Designing a minibinder against a Nocardia AraC effector-binding domain

The target is an AraC effector-binding domain-containing protein from Nocardia, and the sequence used here may represent one domain of it.

Target sequence: MEYRVSVCESIPQTVLQIPRGIRADHVSADIADGMRELTATARYAGLTACGAPTLTYHEQSGPDDAVPVEFAVPIDPGTGLGPRSGAEVIVTPGTLVARTCHRGGYDDIDTAYRALHEWLHASGYRPAGPPTEVYLIGPDEVADPRQLITEIRIPVTPSPALALHLPATFRTTERLIRKALREQGFVVSTSLDVEATLREHLGEHIDDYRVLGACHPHLMSQALRTDPQAGLLQPCAVVVRAVDTGTLIEAADPTVLIHTTGQTALTEIAERTRRLLATALETLRTVAYPN

The site centers on target strands that carry R99, C101, R103, Y135 to I137, I149, E151 and R153. Around them lie loop residues, including C50 to P53, E141 and D144, and the helical residues R146 and Q147. The surface thus mixes nonpolar patches with charges of both signs.

The starting binder has 81 residues: SQMERVRELLKRTGRVLSEWAEENAPGFNPGEVALRVYEAYREAESEGPFTDERFRAVLEEILREEGLPEAIPLFDDAFFA

In silico complex, binder last:
């Protein structure tokens, strides 16, 4: 199935929500039960649903390996709740979301999540909150799984990084980005193997993760003449890390960083540095994805 | 409530096409049409309220694009009643 991804602003909505747990071995049943409870709660309170029900996943499992979730449905305002198991009426804020639709049953819904995250790597956005599944046509409404339609939404914010995904190994990708940075006049002056550091000092095991420090000597020299704190902006951090589908490169965007530090006298130098980083990434993109 | 009308029409579309496709387009996924209609609705949100007339026009266009113009008569005034 091919997934189309777009970014939009969601509007504030008044919703009825209830917290529940989803057990890993009872996912479909627990979703159906949660949706039934949501419908019953709305009916009992005299609330009128005015949109599709949703499920929002929180980041960590609760007791008994249940994933904590919120079931919610948009409602027309104007009625009160009786006492119920944690049910509440809230106004959700508007937010920027990346979204895609999944057609069919839930056994392969993870393919939609993978497509959405893969799109985000190249998009200039990063995830800013938990995903929400919107059941446009849900399991309580139709019997045929082919008729199910689920929209997946992930809150997003502009990424502080220039990013590129390569379908190459970690070692190959690191070699390629080092070469591309050198061709743009950078010196890779530092390298931190985060995987090895965490393994050695904490006994922790993560996927390959390396932070390169890339310095452009001419731009650094100009920056230091302008602001002695220019060392907070260079060397530029360039992260190389393994992901399920290959390797991700994330170069810190110096124009975003100067907004945080307020070093406005360095704006032109930051823009030039960004363009050189972007050119290095584009060289690799053109080779990996020739179109 | 426009969203509730759209959701109801999407469910009807899926059911009608599922029944029709068993004899007339074996292997066609009726959920694909409903999905594309929803995506068109979302893309056109800024152009005005989604009406039954707009839904019908979008649905007919998508049926032609999918090579199923013979299904268009299924979506008559009775379908929208």
């Amino acid at each position: 199935m091919e997934y189309r991804v777009s970014v939009c602003e969601s509007i504030p909505q008044t919703v009825l929500q209830i917290p529940r747990g989803i057990r890993a071995d009872h996912v479909s049943a627990d979703i159906a039960d949660g949706m039934r409870e949501l419908t019953a709660t709305a009916r009992y309170a005299g609330l009128t649903a005015c949109g599709a029900p949703t499920l929002t996943y929180h980041e960590q499992s609760g007791p008994d390996d249940a994933v904590p979730v919120e079931f919610a449905v948009p409602i027309d305002p104007g009625t009160g709740l009786g006492p119920r198991s944690g049910a509440e009426v809230i106004v959700t804020p508007g937010t920027l979301v990346a979204r895609t639709c999944h057609r069919g049953g839930y056994d392969d819904i993870d393919t939609a999540y993978r497509a959405l995250h893969e799109w985000l790597h190249a998009s200039g956005y990063r995830p800013a909150g938990p995903p929400t599944e919107v059941y446009l046509i849900g399991p309580d409404e139709v019997a045929d799984p082919r008729q199910l339609i689920t929209e997946i939404r992930i809150p997003v914010t502009p990424s502080p990084a220039l990013a590129l995904h390569l379908p190459a190994t970690f070692r190959t990708t690191e070699r390629l980005i080092r070469k591309a940075l050198r061709e743009q006049g950078f010196v890779v002056s530092t390298s931190l193997d985060v995987e090895a550091t965490l393994r050695e000092h904490l006994g922790e095991h993560i996927d390959d993760y390396r932070v390169l420090g890339a310095c452009h000597p001419h731009l650094m020299s100009q920056a230091l003449r302008t602001d002695p704190q220019a060392g907070l902006l260079q060397p530029c951090a360039v992260v190389v890390r393994a992901v399920d589908t290959g390797t991700l490169i994330e170069a810190a965007d110096p124009t975003v960083l100067i907004h945080t530090t307020g070093q406005t006298a360095l704006t032109e130098i930051a823009e030039r540095t960004r363009r050189l980083l972007a050119t290095a990434l584009e060289t690799l993109r053109t080779v990996a994805y020739p179109n | 409530s426009q969203m509730e009308r759209v959701r109801e029409l999407l469910k009807r579309t899926g059911r009608v096409l599922s029944e029709w496709a068993e004899e007339n387009a074996p292997g066609f996924n009726p959920g694909e049409v409903a999905l594309r209609v929803y995506e068109a609705y979302r893309e056109a949100e800024s152009e005005g309220p989604f009406t039954d007339e707009r839904f019908r026009a979008v649905l007919e266009e998508i049926l032609r694009e999918e090579g199923l113009p013979e299904a268009i008569p299924l979506f008559d005034d009775a379908f929208f009643a």

It meets the site mainly with two helices. On helix 1, binder E4 and R7 hydrogen-bond to the target backbone, while R7 and K11 form salt bridges with target E141. On helix 2, binder E32, L35, Y38 and R42 lie along the target strands.

All structures and binding effects described here come from a computer model, and none is measured. Each mutant carries one edit and is compared with the reference, the best design so far, which at first is the starting binder.

Mutant 1. M3K is predicted to diminish binding sharply. Binder M3, near the start of helix 1, only grazes target C50 and G51, and the lysine makes an equally faint contact with target I11. Next door, binder E4 loses its hydrogen bond to the backbone of target G51. A positive charge here may unsettle the way the end of the helix meets this loop, though such small contact changes explain the size of the effect only in part.

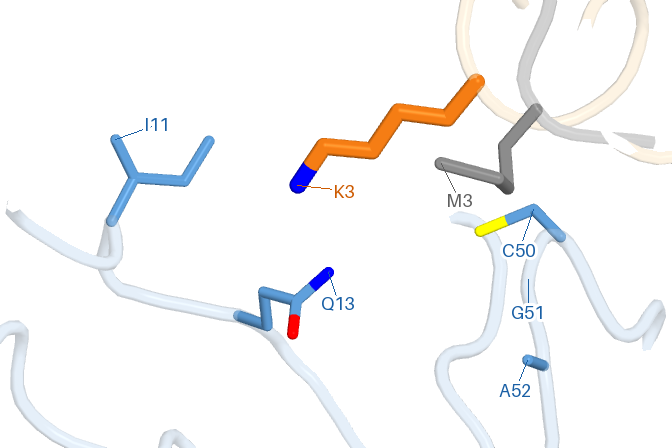
M3K near target I11, C50 and G51, with the old side chain in gray, the new one in orange and target residues in blue. Only one of the repeated predictions is pictured each time, with dashes for its possible hydrogen bonds; the description keeps to bonds found in a majority of the models.

Mutant 2. Y38L is expected to reduce affinity. On helix 2, the tyrosine rests against target C101, L136 and E151 and hydrogen-bonds to E151. Leucine keeps L136 and picks up target I149, but has no polar group to offer E151. Binder S18 gains a hydrogen bond to target D144, while E4 loses its hold on target C50 and G51. The position appears to benefit from tyrosine's combination of a broad ring and a hydroxyl.

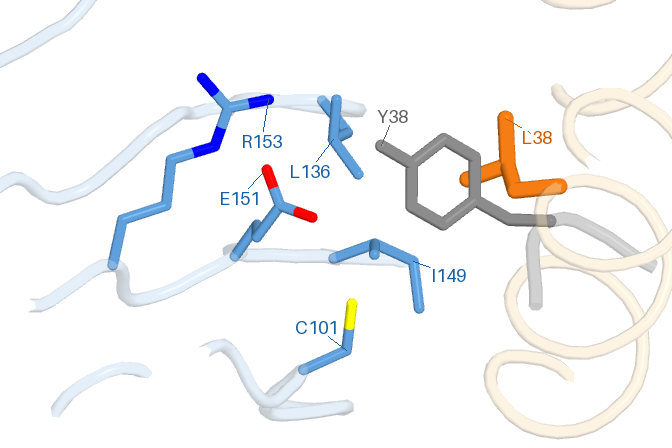
Y38L among target C101, L136, I149 and E151.

Mutant 3. With A34G, predicted binding is essentially unchanged. Alanine and glycine at this helix 2 position both just brush target I149, so removing the methyl group gives up little interface. Binder S1 and E4 add contacts with target C50 and G51, respectively, with no net benefit. The edit is not kept.

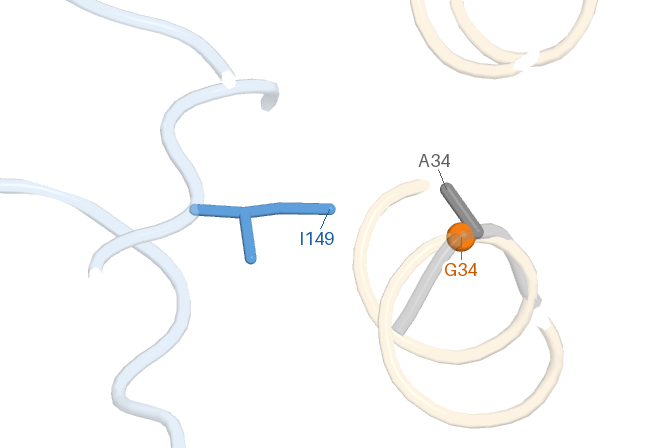
A34G beside target I149.

Mutant 4. L10I is computed to be strongly unfavorable. The leucine in helix 1 has only marginal contact with target I137, whereas isoleucine settles against it, so the contacts do not explain the loss. One possibility is that isoleucine, which branches at the beta carbon, suits the helix or the binder's own packing less well.

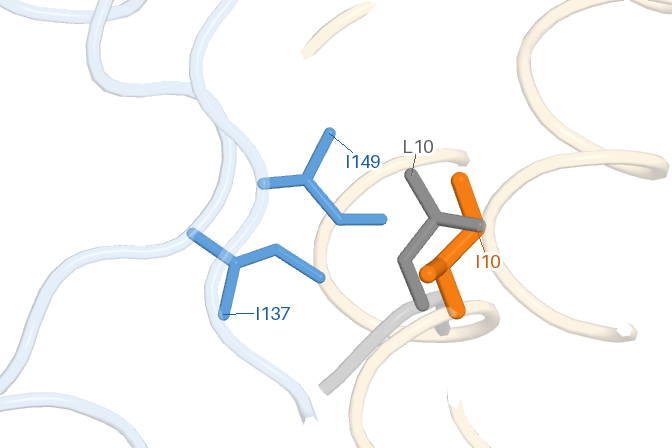
L10I near target I137 and I149.

Mutant 5. E39D makes the binder less likely to bind, by the model. The glutamate on helix 2 sits at the edge of contact with target R4 and C101. The shorter aspartate forms a salt bridge with target R99, and the binder shifts. New contacts appear, including a hydrogen bond from binder S18 to target R103, but binder E4 loses target C50 and G51, and K11 loses its salt bridge with target E141. The rearrangement seems to cost more than the new ion pair returns.

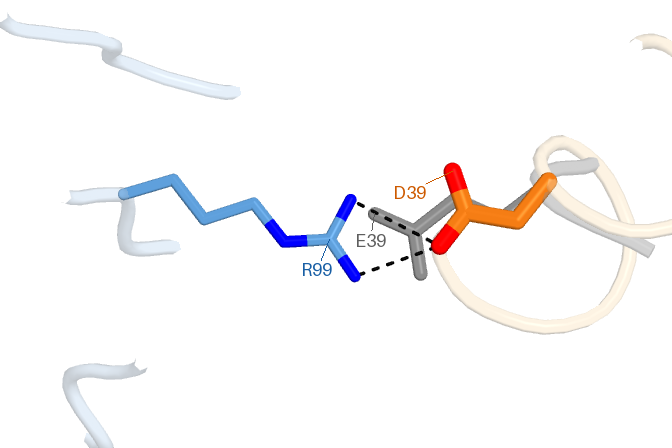
E39D and target R99, with the old binder laid onto the new pose.

Mutant 6. K11Y leaves expected affinity about where it was. The lysine on helix 1 lies against target I137 and pairs with target E141. Tyrosine gives up that salt bridge, keeps I137 and reaches target V142 and Q147. The pose shifts, with binder M3 replacing E4 against target C50 and G51, and binder R7 gaining a hydrogen bond to the backbone of target Y135. Gains and losses apparently balance, and the reference retains K11.

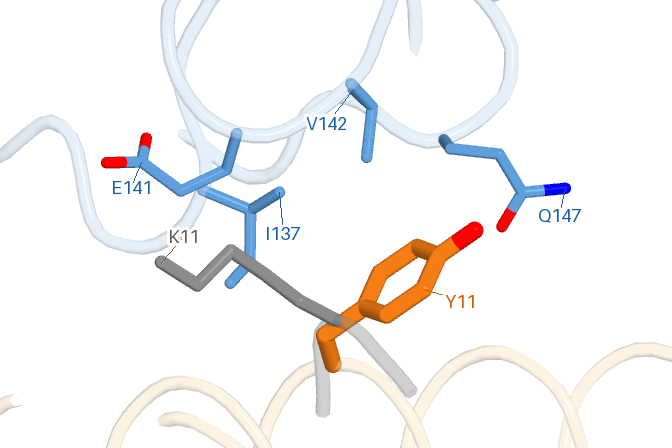
K11Y with target I137, E141, V142 and Q147.

Mutant 7. A large drop in binding is predicted for R7Y. This helix 1 arginine does three jobs: it leans on target A52, hydrogen-bonds to the backbone of target L136 and forms a salt bridge with target E141. Tyrosine supplies only packing, against target G51 and A52. The binder moves, and its E4 loses the bond to target G51 and ends up near the like charge of target D76. Arginine's reach and its charged, hydrogen-bonding tip are probably what suit this spot.

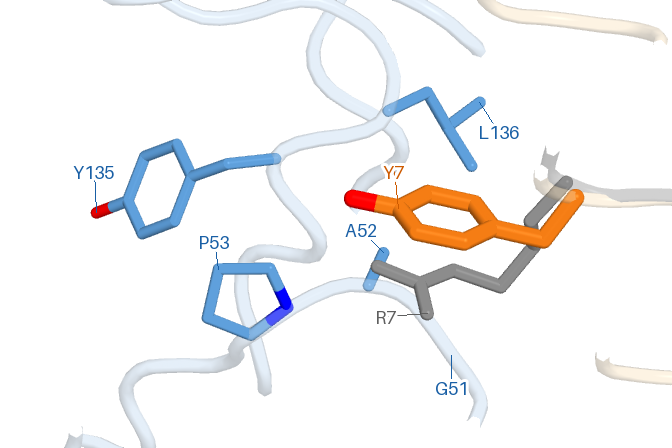
R7Y near target G51, A52 and L136, with the old binder laid onto the new pose.

Mutant 8. Y38H is expected to reduce affinity greatly. The model cannot place this mutant on the target with confidence, so no new contacts can be described. Histidine is aromatic and can hydrogen-bond, but it is shorter and more polar than tyrosine. Together with Y38L, this suggests that the position needs a side chain able both to cover target C101 and L136 and to reach target E151.

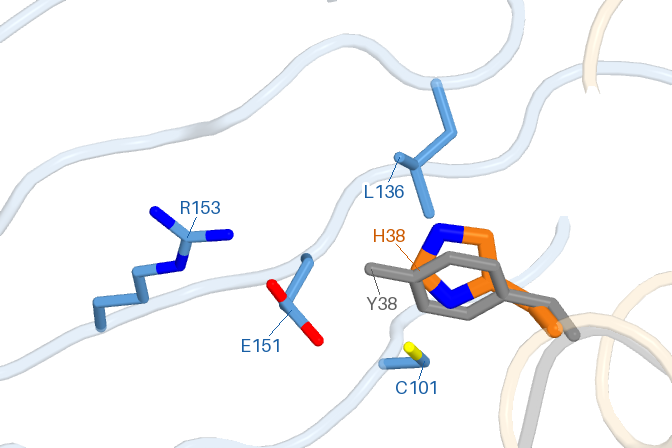
Y38H near target C101, L136 and E151, with the mutant laid onto the earlier design's pose.

Mutant 9. The model rates L10V as unfavorable. Valine only skims target I137 and I149, much as leucine skims I137. Elsewhere, binder R7 gains packing against target L136, and Y38 loses packing against target E151. Both beta-branched replacements at position 10 fare worse than leucine, which fits a role in supporting the binder's structure, although the contacts do not show why isoleucine costs more.

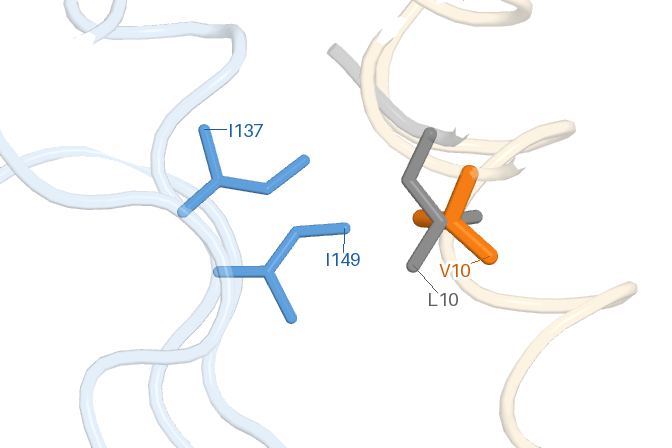
L10V near target I137 and I149.

Mutant 10. K11F is far less likely to bind, by the model. No reliable pose emerges. Phenylalanine cannot reproduce the lysine's salt bridge with target E141, but neither can tyrosine, which is tolerated, so the lost charge is not a sufficient explanation. Lysine and tyrosine both end in a polar group, and a wholly nonpolar side chain may be a poor match beside target E141 and Q147.

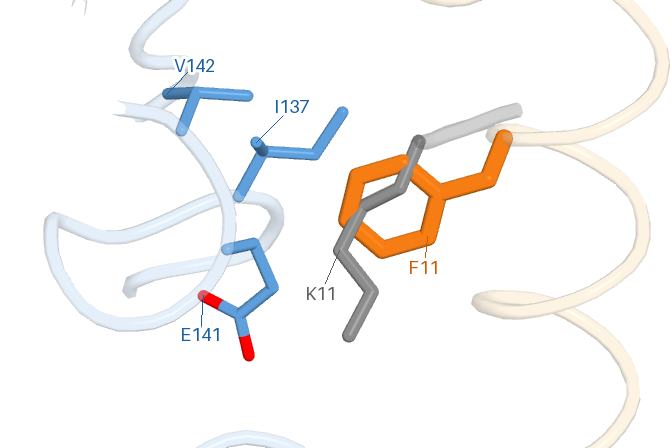
K11F with target I137, E141 and V142.

Mutant 11. L35R is predicted to diminish binding severely. The leucine on helix 2 sits against target C101 and R103, and with arginine the binder's placement becomes uncertain. The edit would put a positive charge on a packing surface right beside target R103. Repulsion and lost nonpolar contact are plausible causes, though there is no dependable structure to confirm them.

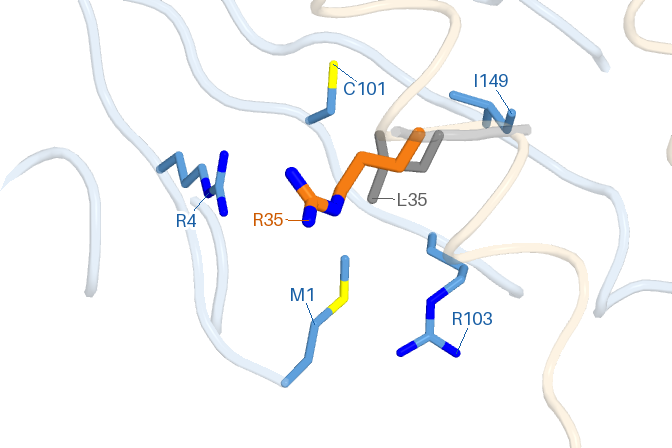
L35R near target C101 and R103, with the mutant laid onto the earlier design's pose.

Mutant 12. Lower affinity is expected for L35W. Tryptophan keeps the contacts with target C101 and R103 and adds target I149, so no missing contact accounts for the result. The large, rigid ring may simply fit less comfortably than leucine. Taken with L35R, this points to a moderately sized nonpolar residue, with extra bulk costing less than a positive charge.

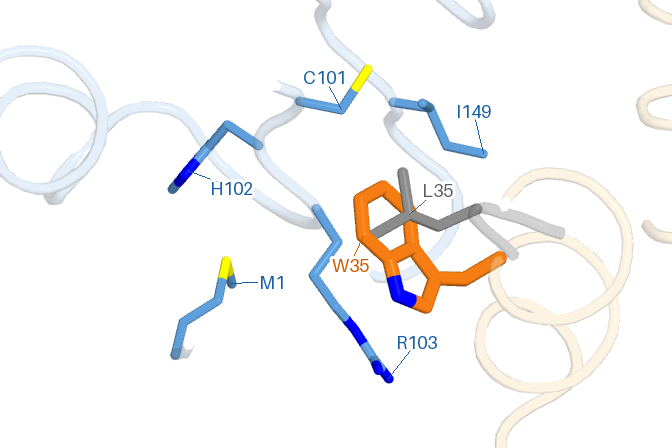
L35W against target C101, R103 and I149.

Mutant 13. R42V is predicted to boost binding. The arginine on helix 2 touches target R99, but also holds its positive charge close to both R99 and target R153. Valine preserves the packing against R99 and carries no charge, so relief of repulsion is the likely source of the gain. This mutant becomes the reference.

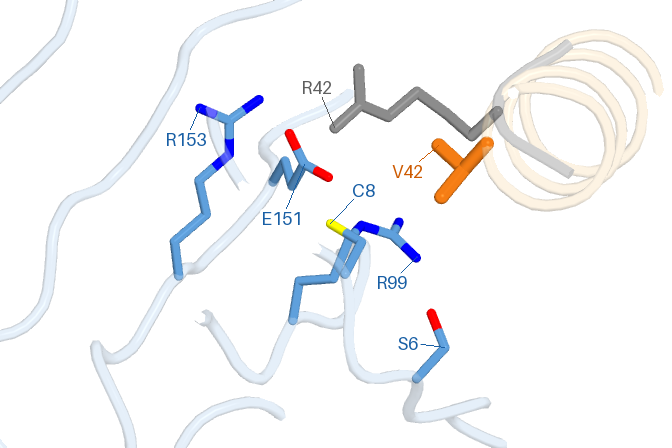
R42V near target R99, E151 and R153.

Mutant 14. S46D, added to the reference carrying V42, is computed to be roughly neutral. Position 46 is in a binder loop, and neither serine nor aspartate makes a lasting contact with the target. The added negative charge has no evident partner there, and the edit is not carried forward.

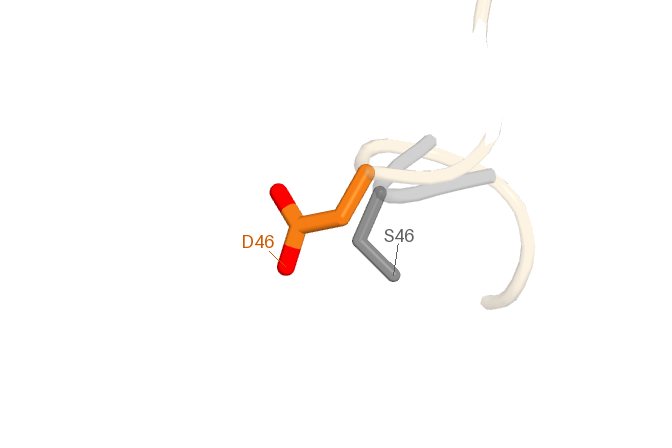
S46D, with no target residue close enough to be drawn.

Mutant 15. R15S is expected to enhance affinity. Both arginine and serine at this helix 1 position only graze target Q147, so direct contacts do not explain the improvement. Removing a long, positively charged side chain may help the helix sit near a part of the target that includes R146, but that is conjecture. The reference now carries both R42V and R15S.

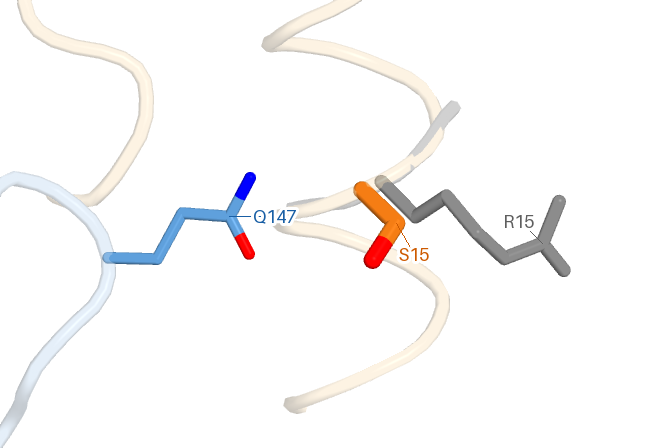
R15S beside target Q147.

Mutant 16. E39D, now made in this updated reference, is computed to be highly unfavorable. Here binder E39 already forms a salt bridge with target R99, so the aspartate's bridge adds nothing new. Binder M3 and V42 gain contacts with target G51 and C8, respectively, but binder R36 comes close to the like-charged target R4, and P30 loses target R146. In both backgrounds aspartate pairs with R99 and the design fares worse, perhaps because the shorter side chain reaches that partner only by disturbing the fit elsewhere.

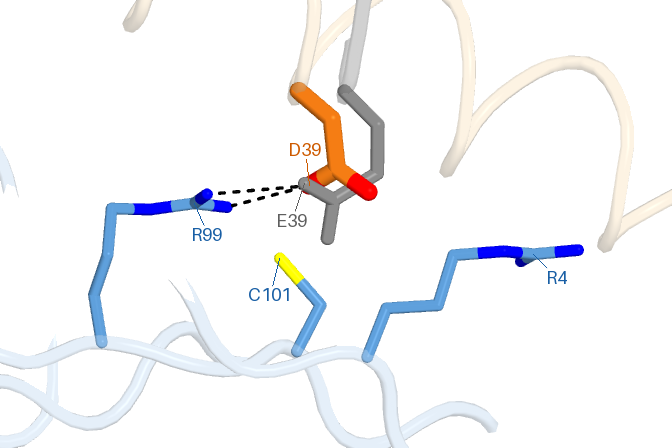
E39D with target R4, R99 and C101.

The best design overall is mutant 15, which carries R15S and R42V. The model is confident in its interface and predicts much better binding than for the starting binder.

Final sequence: SQMERVRELLKRTGSVLSEWAEENAPGFNPGEVALRVYEAYVEAESEGPFTDERFRAVLEEILREEGLPEAIPLFDDAFFA

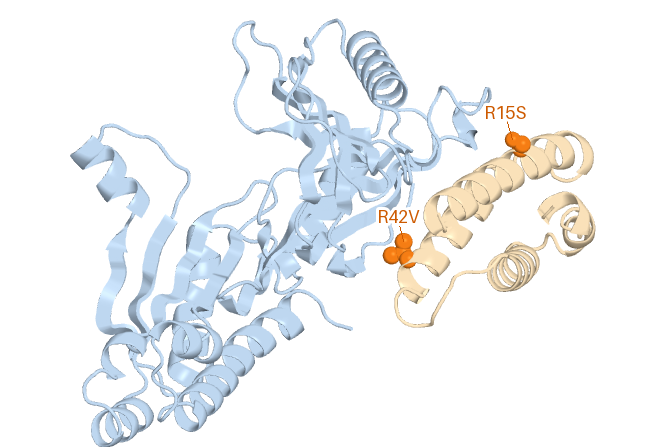
The whole final complex, with the target in pale blue, the binder in pale orange and the side chains that differ from the start as orange spheres.

For this target, the predictions favor a binder anchored by two helices. On helix 1, E4 holds the target loop at C50 and G51, and position 7 favors arginine, which links the backbone of target L136 with target E141. Position 11 favors a long side chain with a polar tip, lysine or tyrosine, over target I137. Binder G14 and S18 add hydrogen bonds to target Q147 and D144 in the final model, although neither position is tested by an edit.

On helix 2, the predictions favor leucine at 35 against target C101 and R103, tyrosine at 38 reaching target E151, glutamate at 39 paired with target R99, and a small uncharged residue such as valine at 42. Binder E32, also untested, supplies a salt bridge to target R103. The model disfavors arginine at 35 and 42, where it faces the target's own arginines, and prefers serine to arginine at 15. The other choices to avoid are lysine at 3, tyrosine at 7, beta-branched residues at 10, phenylalanine at 11, tryptophan at 35, and shorter replacements for Y38 or E39.